Mutating a minibinder against a bacterial ribonuclease P protein

The target is the protein component of bacterial ribonuclease P: MFLTKSDLNNNEGMSLSAHSKPDHSFSKAERLNSKVKIEELFKKGSSFSSKKFRIILLSQQFNQGRKVLISVPKKNHRTAVSRNKIKRIIREVYRKNKGIINISDQGYLMAIIYLGSSIPNFNELEVQLINLFQRLTV

The starting binder is: MSEEEKEREEGLRLMIKVMIEGEPLSPEEEEKLKKYVKKNGFYEFFKQNRDAFFPDFMAKLFEDQ

Predicted complex (target, then binder):
């Protein structure tokens, strides 16, 4: 029995695009600022790394939402101006590309930690983050 | 709040200070974070994320292991 669930030919395509428009927002509700949730993320999350980024990811129930923390450590970027500039670039890249993060249609907790020592341009950072986003699993 | 809960909350504050804010720690803060890391099972996490932290703290953390 072989293809017991072979009736997956539900031919009703997803044509309700008005209700499925990609969400490019990054609201305050999407920011991860709960200490309890941050501890849970660090303890139970999976780490994904590249030369310039570390992402820590933990899935959660869909109704808990998607919460993201963006970190630019002061170690390499000692002024608030530079850190905020980098955070803005990372937020924009995340907002534009978060739709490619596919972890079982659940919510998630995520930390995006910038490890680079320079202020990146948008295009270079976007390529690097898209590559890393495609590797995320739970 | 119990004494254990106070220690856990302080350790988490220090972990956020190091990892997210990227701030250096005082010797007293380092000792508190080391205790938190050991007690709450974060040793492997720090080992895997070693390059994201200040080298001096990482060296001290693993020196006792």
């Amino acid at each position: 029995m072989f293809l017991t669930k072979s009736d997956l030919n539900n031919n009703e395509g997803m044509s309700l695009s008005a209700h499925s428009k990609p969400d490019h927002s990054f609201s305050k509700a999407e920011r991860l600022n709960s200490k309890v949730k941050i501890e849970e993320l660090f303890k139970k999350g999976s780490s994904f790394s590249s030369k310039k980024f570390r992402i820590i990811l933990l899935s959660q129930q869909f109704n808990q939402g998607r919460k993201v923390l963006i970190s630019v450590p002061k170690k390499n970027h000692r002024t608030a101006v530079s850190r905020n500039k980098i955070k803005r670039i990372i937020r924009e890249v995340y907002r534009k590309n978060k739709g490619i993060i596919n972890i079982s249609d659940q919510g998630y907790l995520m930390a995006i930690i910038y490890l680079g020592s320079s202020i990146p341009n948008f295009n270079e950072l976007e390529v690097q983050l898209i590559n890393l986003f495609q590797r995320l699993t739970v | 709040m119990s004494e254990e809960e106070k220690e856990r909350e302080e350790g988490l504050r220090l972990m956020i200070k190091v990892m997210i804010e990227g701030e250096p720690l005082s010797p007293e803060e380092e000792e508190k974070l080391k205790k938190y890391v050991k007690k709450n099972g974060f040793y492997e996490f720090f080992k895997q994320n070693r390059d994201a932290f200040f080298p001096d703290f990482m060296a001290k953390l693993f020196e006792d292991q």

Every structure and every effect on binding here is a model's prediction, plausible but never measured.

1. We begin with L12K/M19I in the binder's first helix, where Leu12 rests against target Lys35 and Glu39, and Met19 against target Phe42. The variant ranks far worse than the starting design. The model cannot place it reliably, so we cannot tell which mutation is responsible.

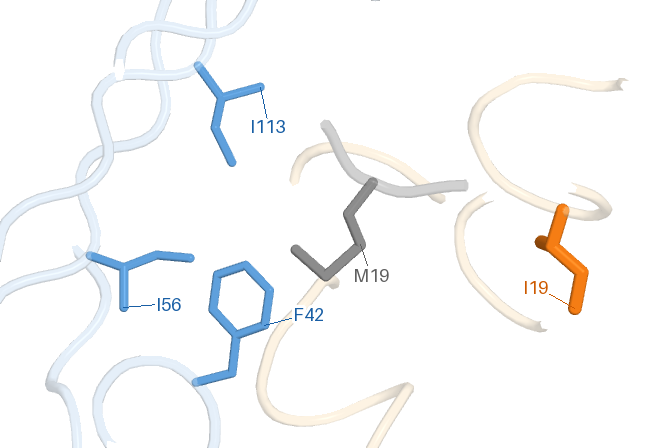
M19I overlaid on the earlier pose near target Phe42, Ile56 and Ile113, with the old side chain gray, the new one orange and target residues blue. Only one of the repeated predictions is pictured each time, with dashes for its possible hydrogen bonds; the text goes by what most predictions agree on, which may be fewer bonds.

2. Y36K/F54E replaces two binder aromatics: Tyr36 in the second helix, hydrogen-bonded to target Glu39, and Phe54 in a loop, lying against target Lys75. By the model, binding becomes far less likely. Again no trustworthy pose emerges. Complementary charges, it seems, do not automatically replace aromatic contacts.

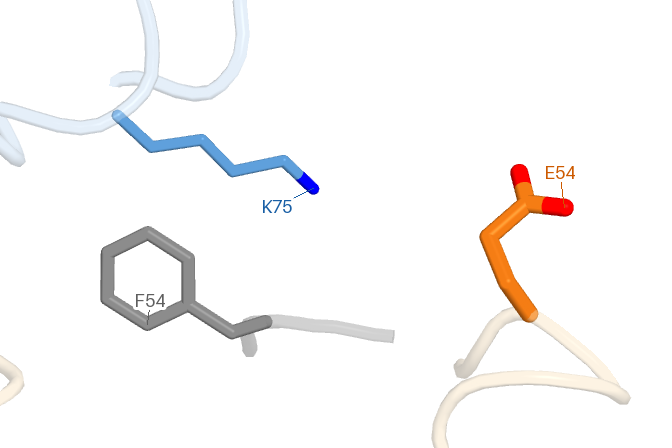
F54E overlaid on the earlier pose, beside target Lys75.

3. In M19A/A52L, binder Met19 touches target Phe42, while Ala52, in the third helix, only grazes target Arg54 and Leu115. This variant ranks better and becomes the running best. Ala19 just brushes target Ser71, but Leu52 reaches target Ile113 and makes a backbone hydrogen bond with Lys75. Added hydrophobic contact may help, though the two mutations are not separated.

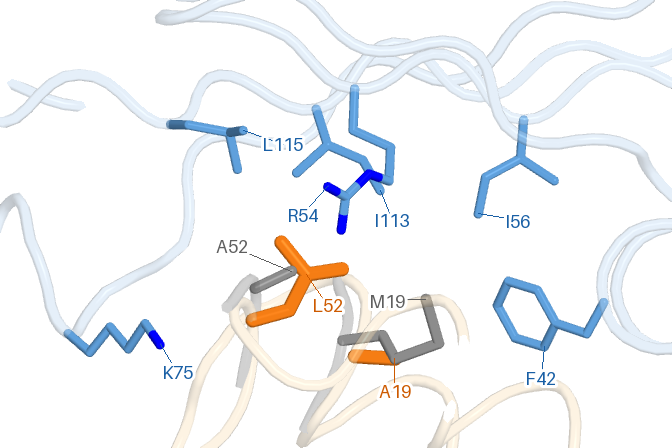
A52L and M19A among target Phe42, Arg54, Lys75, Ile113 and Leu115.

4. L12E changes only the binder leucine lying against target Lys35 and Glu39. We get a weaker predicted binder. Glu12 loses Lys35 and sits against Glu39, so repulsion between the carboxylates is a likely cost.

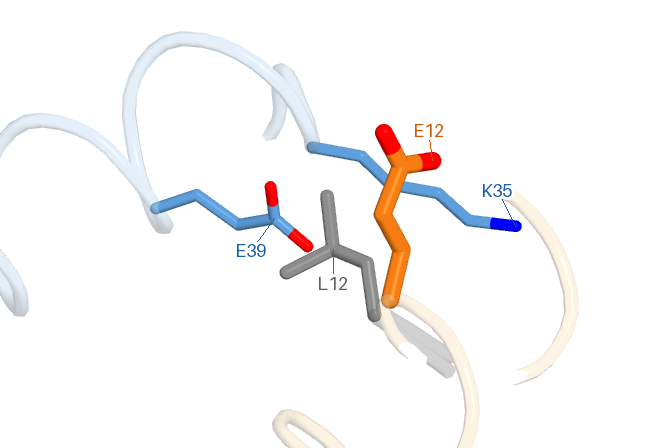
L12E with target Lys35 and Glu39.

5. Now consider I16F, at a first-helix position touching target Ile38. It ranks worse than the running best. Phe16 keeps Ile38 and adds target Leu69, so the contacts do not explain the drop. Perhaps the ring is too bulky.

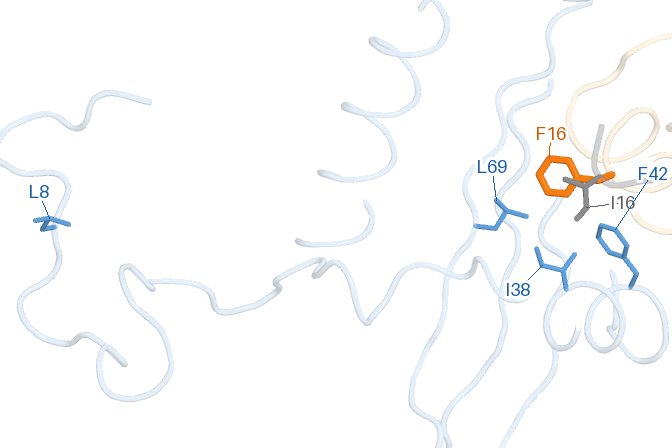
I16F among target Leu8, Ile38, Phe42 and Leu69.

6. N40E/L52F alters binder Asn40, which ends the second helix with a backbone hydrogen bond to target Lys43, and Leu52, which contacts target Ile113 and Lys75. The model finds this variant less likely to bind. Glu40 keeps its bond but approaches the similarly charged target Glu39. Phe52 trades its partners for target Arg54, and binder Glu21 loses its backbone bond to target Lys74. Either mutation could be responsible.

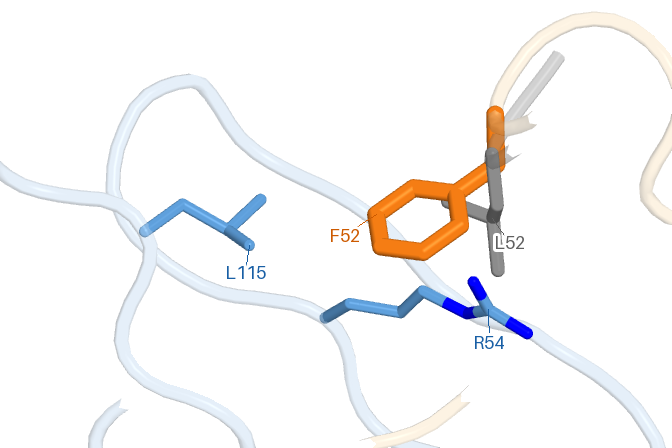
L52F near target Arg54 and Leu115, with the old binder overlaid on the new pose.

7. F53Y adds a hydroxyl to a binder loop residue that just skims target Lys75. The ranking is worse. Tyr53 has no consistent partner on the target, and so faint a lost contact hardly explains the result.

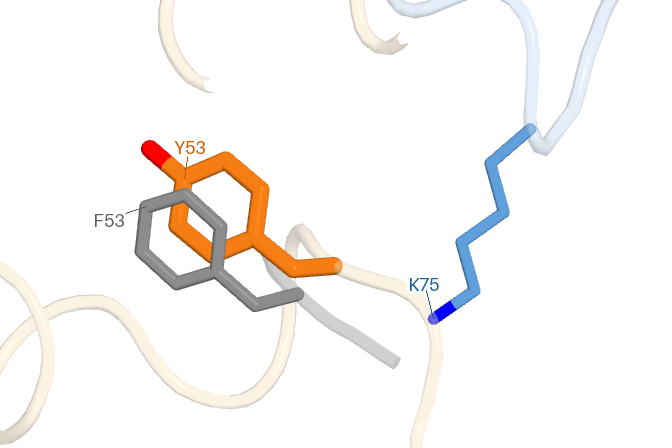
F53Y beside target Lys75.

8. With D51P, we replace a third-helix aspartate that forms a salt bridge with target Arg54. The variant is expected to be a stronger binder, and we carry it forward. Pro51 lies against Arg54, as does binder Asn49, while binder Gln48 gains a backbone hydrogen bond with that arginine. Proline may hold this stretch in a shape worth more than the salt bridge.

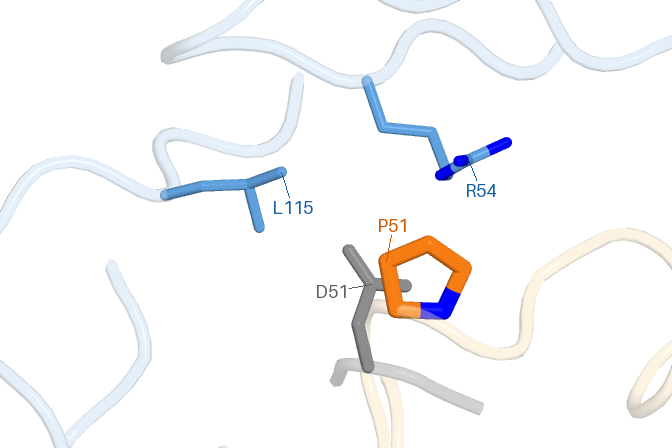
D51P with target Arg54 and Leu115.

9. I20L concerns a first-helix residue that touches target Phe42 and Leu69 and makes a backbone hydrogen bond with Ser71. It ranks better, giving a new running best. Leu20 keeps those interactions and also nestles against target Ser71 and Ile113, although binder Gly22 loses a backbone bond to target Lys75. Branching farther from the backbone probably suits these largely hydrophobic strands.

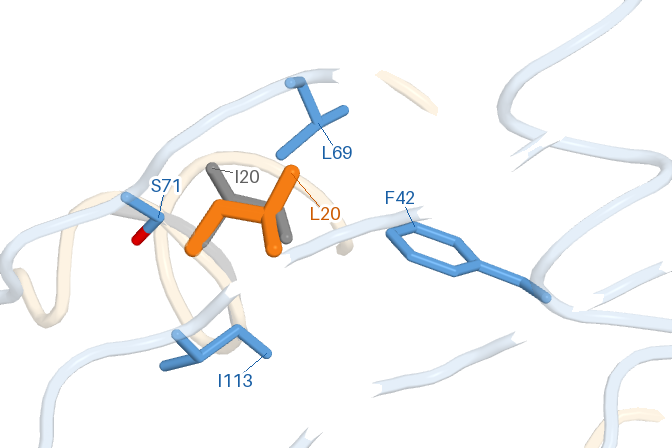
I20L among target Phe42, Leu69, Ser71 and Ile113.

10. G41S/F45K changes binder Gly41, a loop residue grazing target Lys43, and third-helix Phe45, which leans on target Phe42. The prediction is a far weaker binder. The binder repositions, Ser41 has no lasting contact, and Lys45 hydrogen-bonds to the backbone of target Gly45. Binder Asn40 also loses its bond to Lys43. Putting charge at a hydrophobic contact may be costly, but so may losing glycine's flexibility.

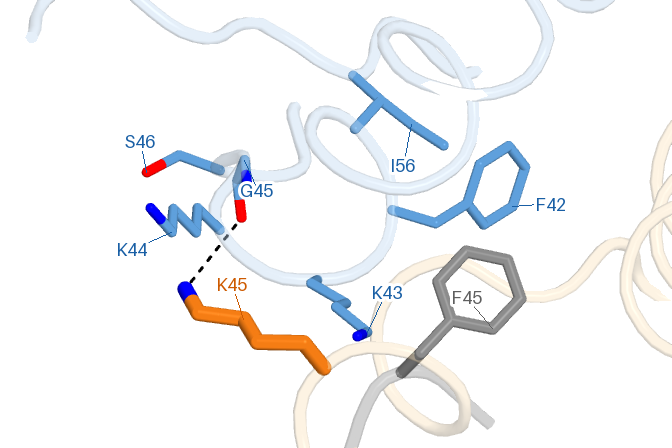
F45K near target Phe42, Lys43, Lys44 and Gly45.

11. Next comes Q48K, at the binder glutamine that makes a backbone hydrogen bond with target Arg54. This variant ranks far worse. The bond survives, leaving no explanation in the contacts. One possibility is that another positive charge is unwelcome on this basic surface.

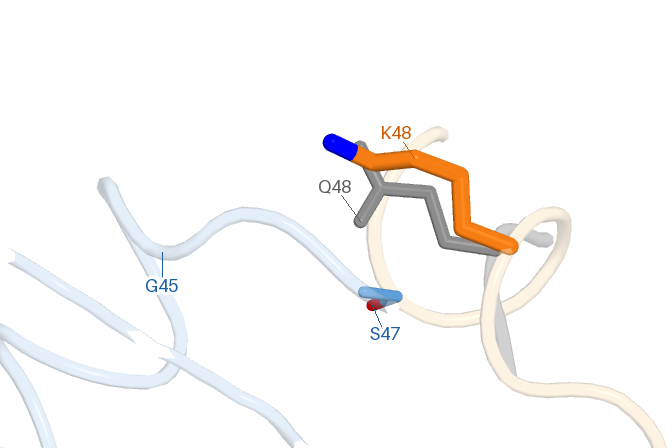
Q48K beside target Gly45 and Ser47.

12. F42L/F45V shrinks two third-helix rings. The binder's Phe42 touches target Glu39, Phe42 and Lys43, and its Phe45 touches target Phe42. The ranking is essentially unchanged, so we keep the running best. Leu42 retains only Lys43, while Val45 still meets target Phe42. Binder Ala19, Asn49 and Leu52 now reach that ring too, perhaps offsetting losses elsewhere.

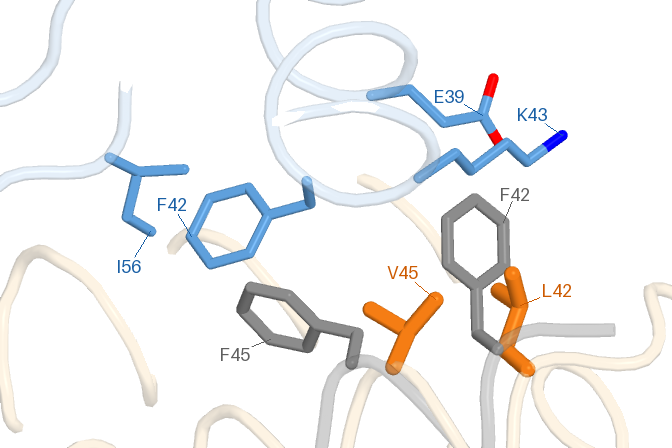
F42L and F45V with target Glu39, Phe42, Lys43 and Ile56.

13. L12F/G41T returns to binder Leu12, now against target Lys35, Glu39 and Phe42, and to Gly41, near target Lys43. The variant is far less likely to bind, by the model. Phe12 exchanges Phe42 for target Ile38, which binder Ile16 loses, and Thr41 still only grazes Lys43. Binder Arg8 moves near the positive Lys35 and Lys43 of the target. The ring may crowd the helix, though the glycine mutation could also contribute.

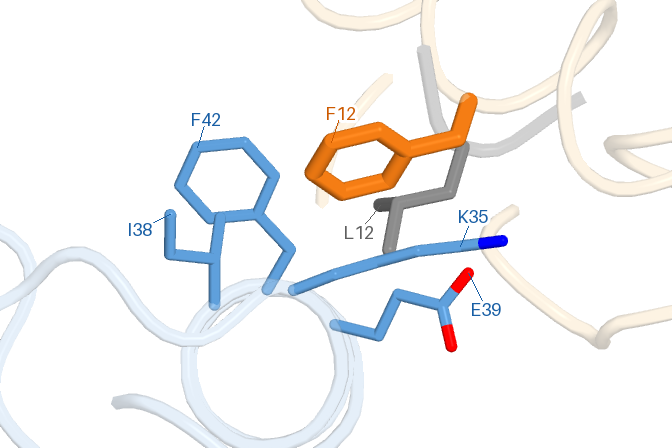
L12F among target Lys35, Ile38, Glu39 and Phe42.

14. L12Y/F45E pairs that same binder leucine with Phe45, both of which touch target Phe42. It ranks far worse. The binder settles differently, with Tyr12 against target Lys35, Ile38 and Glu39, and Glu45 against target Lys43 and Lys44. Binder Ile16 again loses Ile38, and Glu21 its backbone bond to target Lys74. Both mutated positions leave Phe42, suggesting that bulk at 12, charge at 45, or both disrupt the fit.

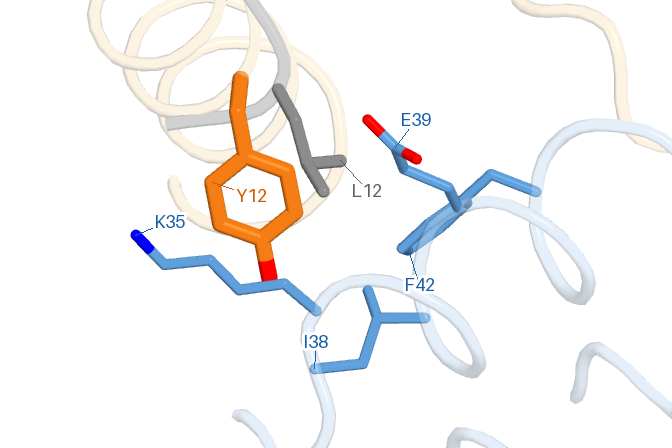
L12Y among target Lys35, Ile38, Glu39 and Phe42.

15. In M15L/K60R, binder Met15 lies against target Phe42 from the first helix, while Lys60, in the fourth, has no regular target partner. We get a stronger predicted binder, which becomes the running best. Leu15 keeps Phe42, binder Leu12 loses it, and Arg60 stays off the interface. The contacts do not account for the gain, and neither mutation can claim it alone.

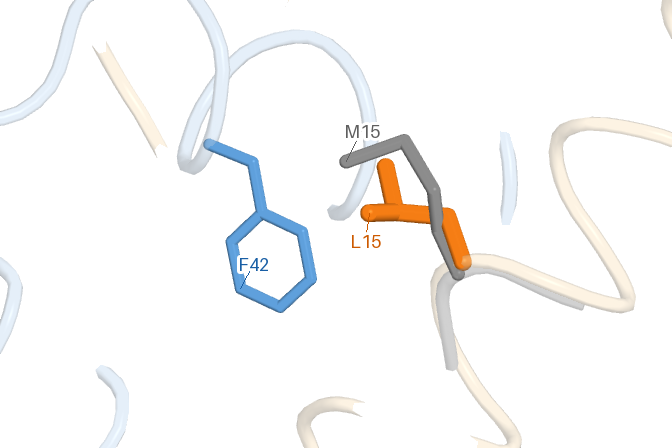
M15L beside target Phe42.

16. L15I/L52F changes binder Leu15, against target Phe42, and Leu52, which touches target Arg54 and Ile113 and makes a backbone hydrogen bond with Lys75. Predicted binding is far weaker. Ile15 keeps Phe42, but Phe52 swaps Ile113 for target Leu115. Backbone bonds disappear from binder positions 51 and 52 to Lys75, and from Gln48 to Arg54. As in variant 6, the ring may fit poorly, though it is never tested alone.

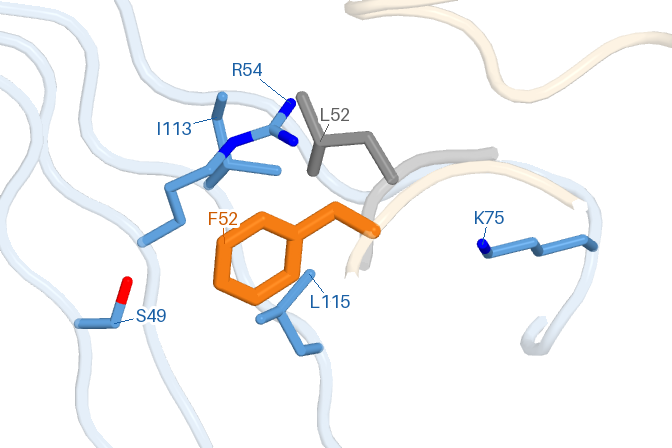
L52F among target Ser49, Arg54, Lys75, Ile113 and Leu115.

The best design overall is variant 15, carrying M15L/M19A/I20L/D51P/A52L/K60R. It ranks far better than the start, with a confidently predicted interface: MSEEEKEREEGLRLLIKVALEGEPLSPEEEEKLKKYVKKNGFYEFFKQNRPLFFPDFMARLFEDQ

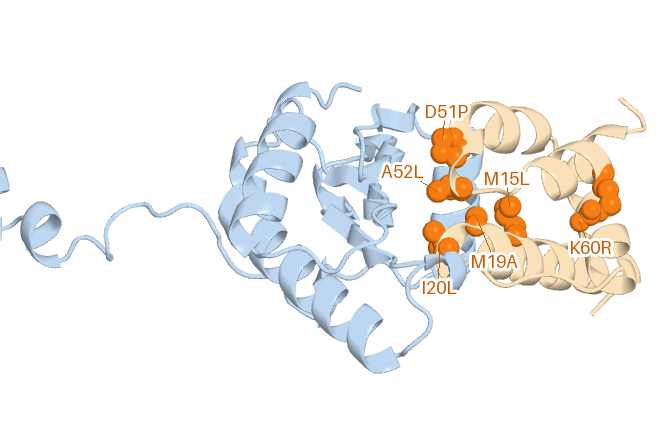
The final complex, with the target pale blue, the binder pale orange and the side chains that differ from the start as orange spheres.

So what does this target want? The predictions favor hydrophobic cover around its Phe42, supplied by binder Leu15, Ala19, Leu20, Phe42 and Phe45, with smaller hydrophobic residues tolerated together at 42 and 45. They favor leucine at binder positions 20 and 52, reaching target Ile113, and proline at 51, against target Arg54. Binder Leu12 and Ile16 suit the target helix carrying Lys35 and Ile38.

Around this core, the best design keeps polar contacts. Binder Arg8 and Tyr36 engage target Glu39, binder Glu21 and Glu23 hold target Lys74, and backbone hydrogen bonds reach target Lys43, Arg54, Ser71 and Lys75.

The predictions argue against glutamate at binder position 12, phenylalanine at 16, tyrosine at 53 and lysine at 48. From paired mutations, and so less certainly, they also discourage rings at 12 and 52, charge at 45, replacing Gly41, and exchanging Tyr36 and Phe54 for charged residues.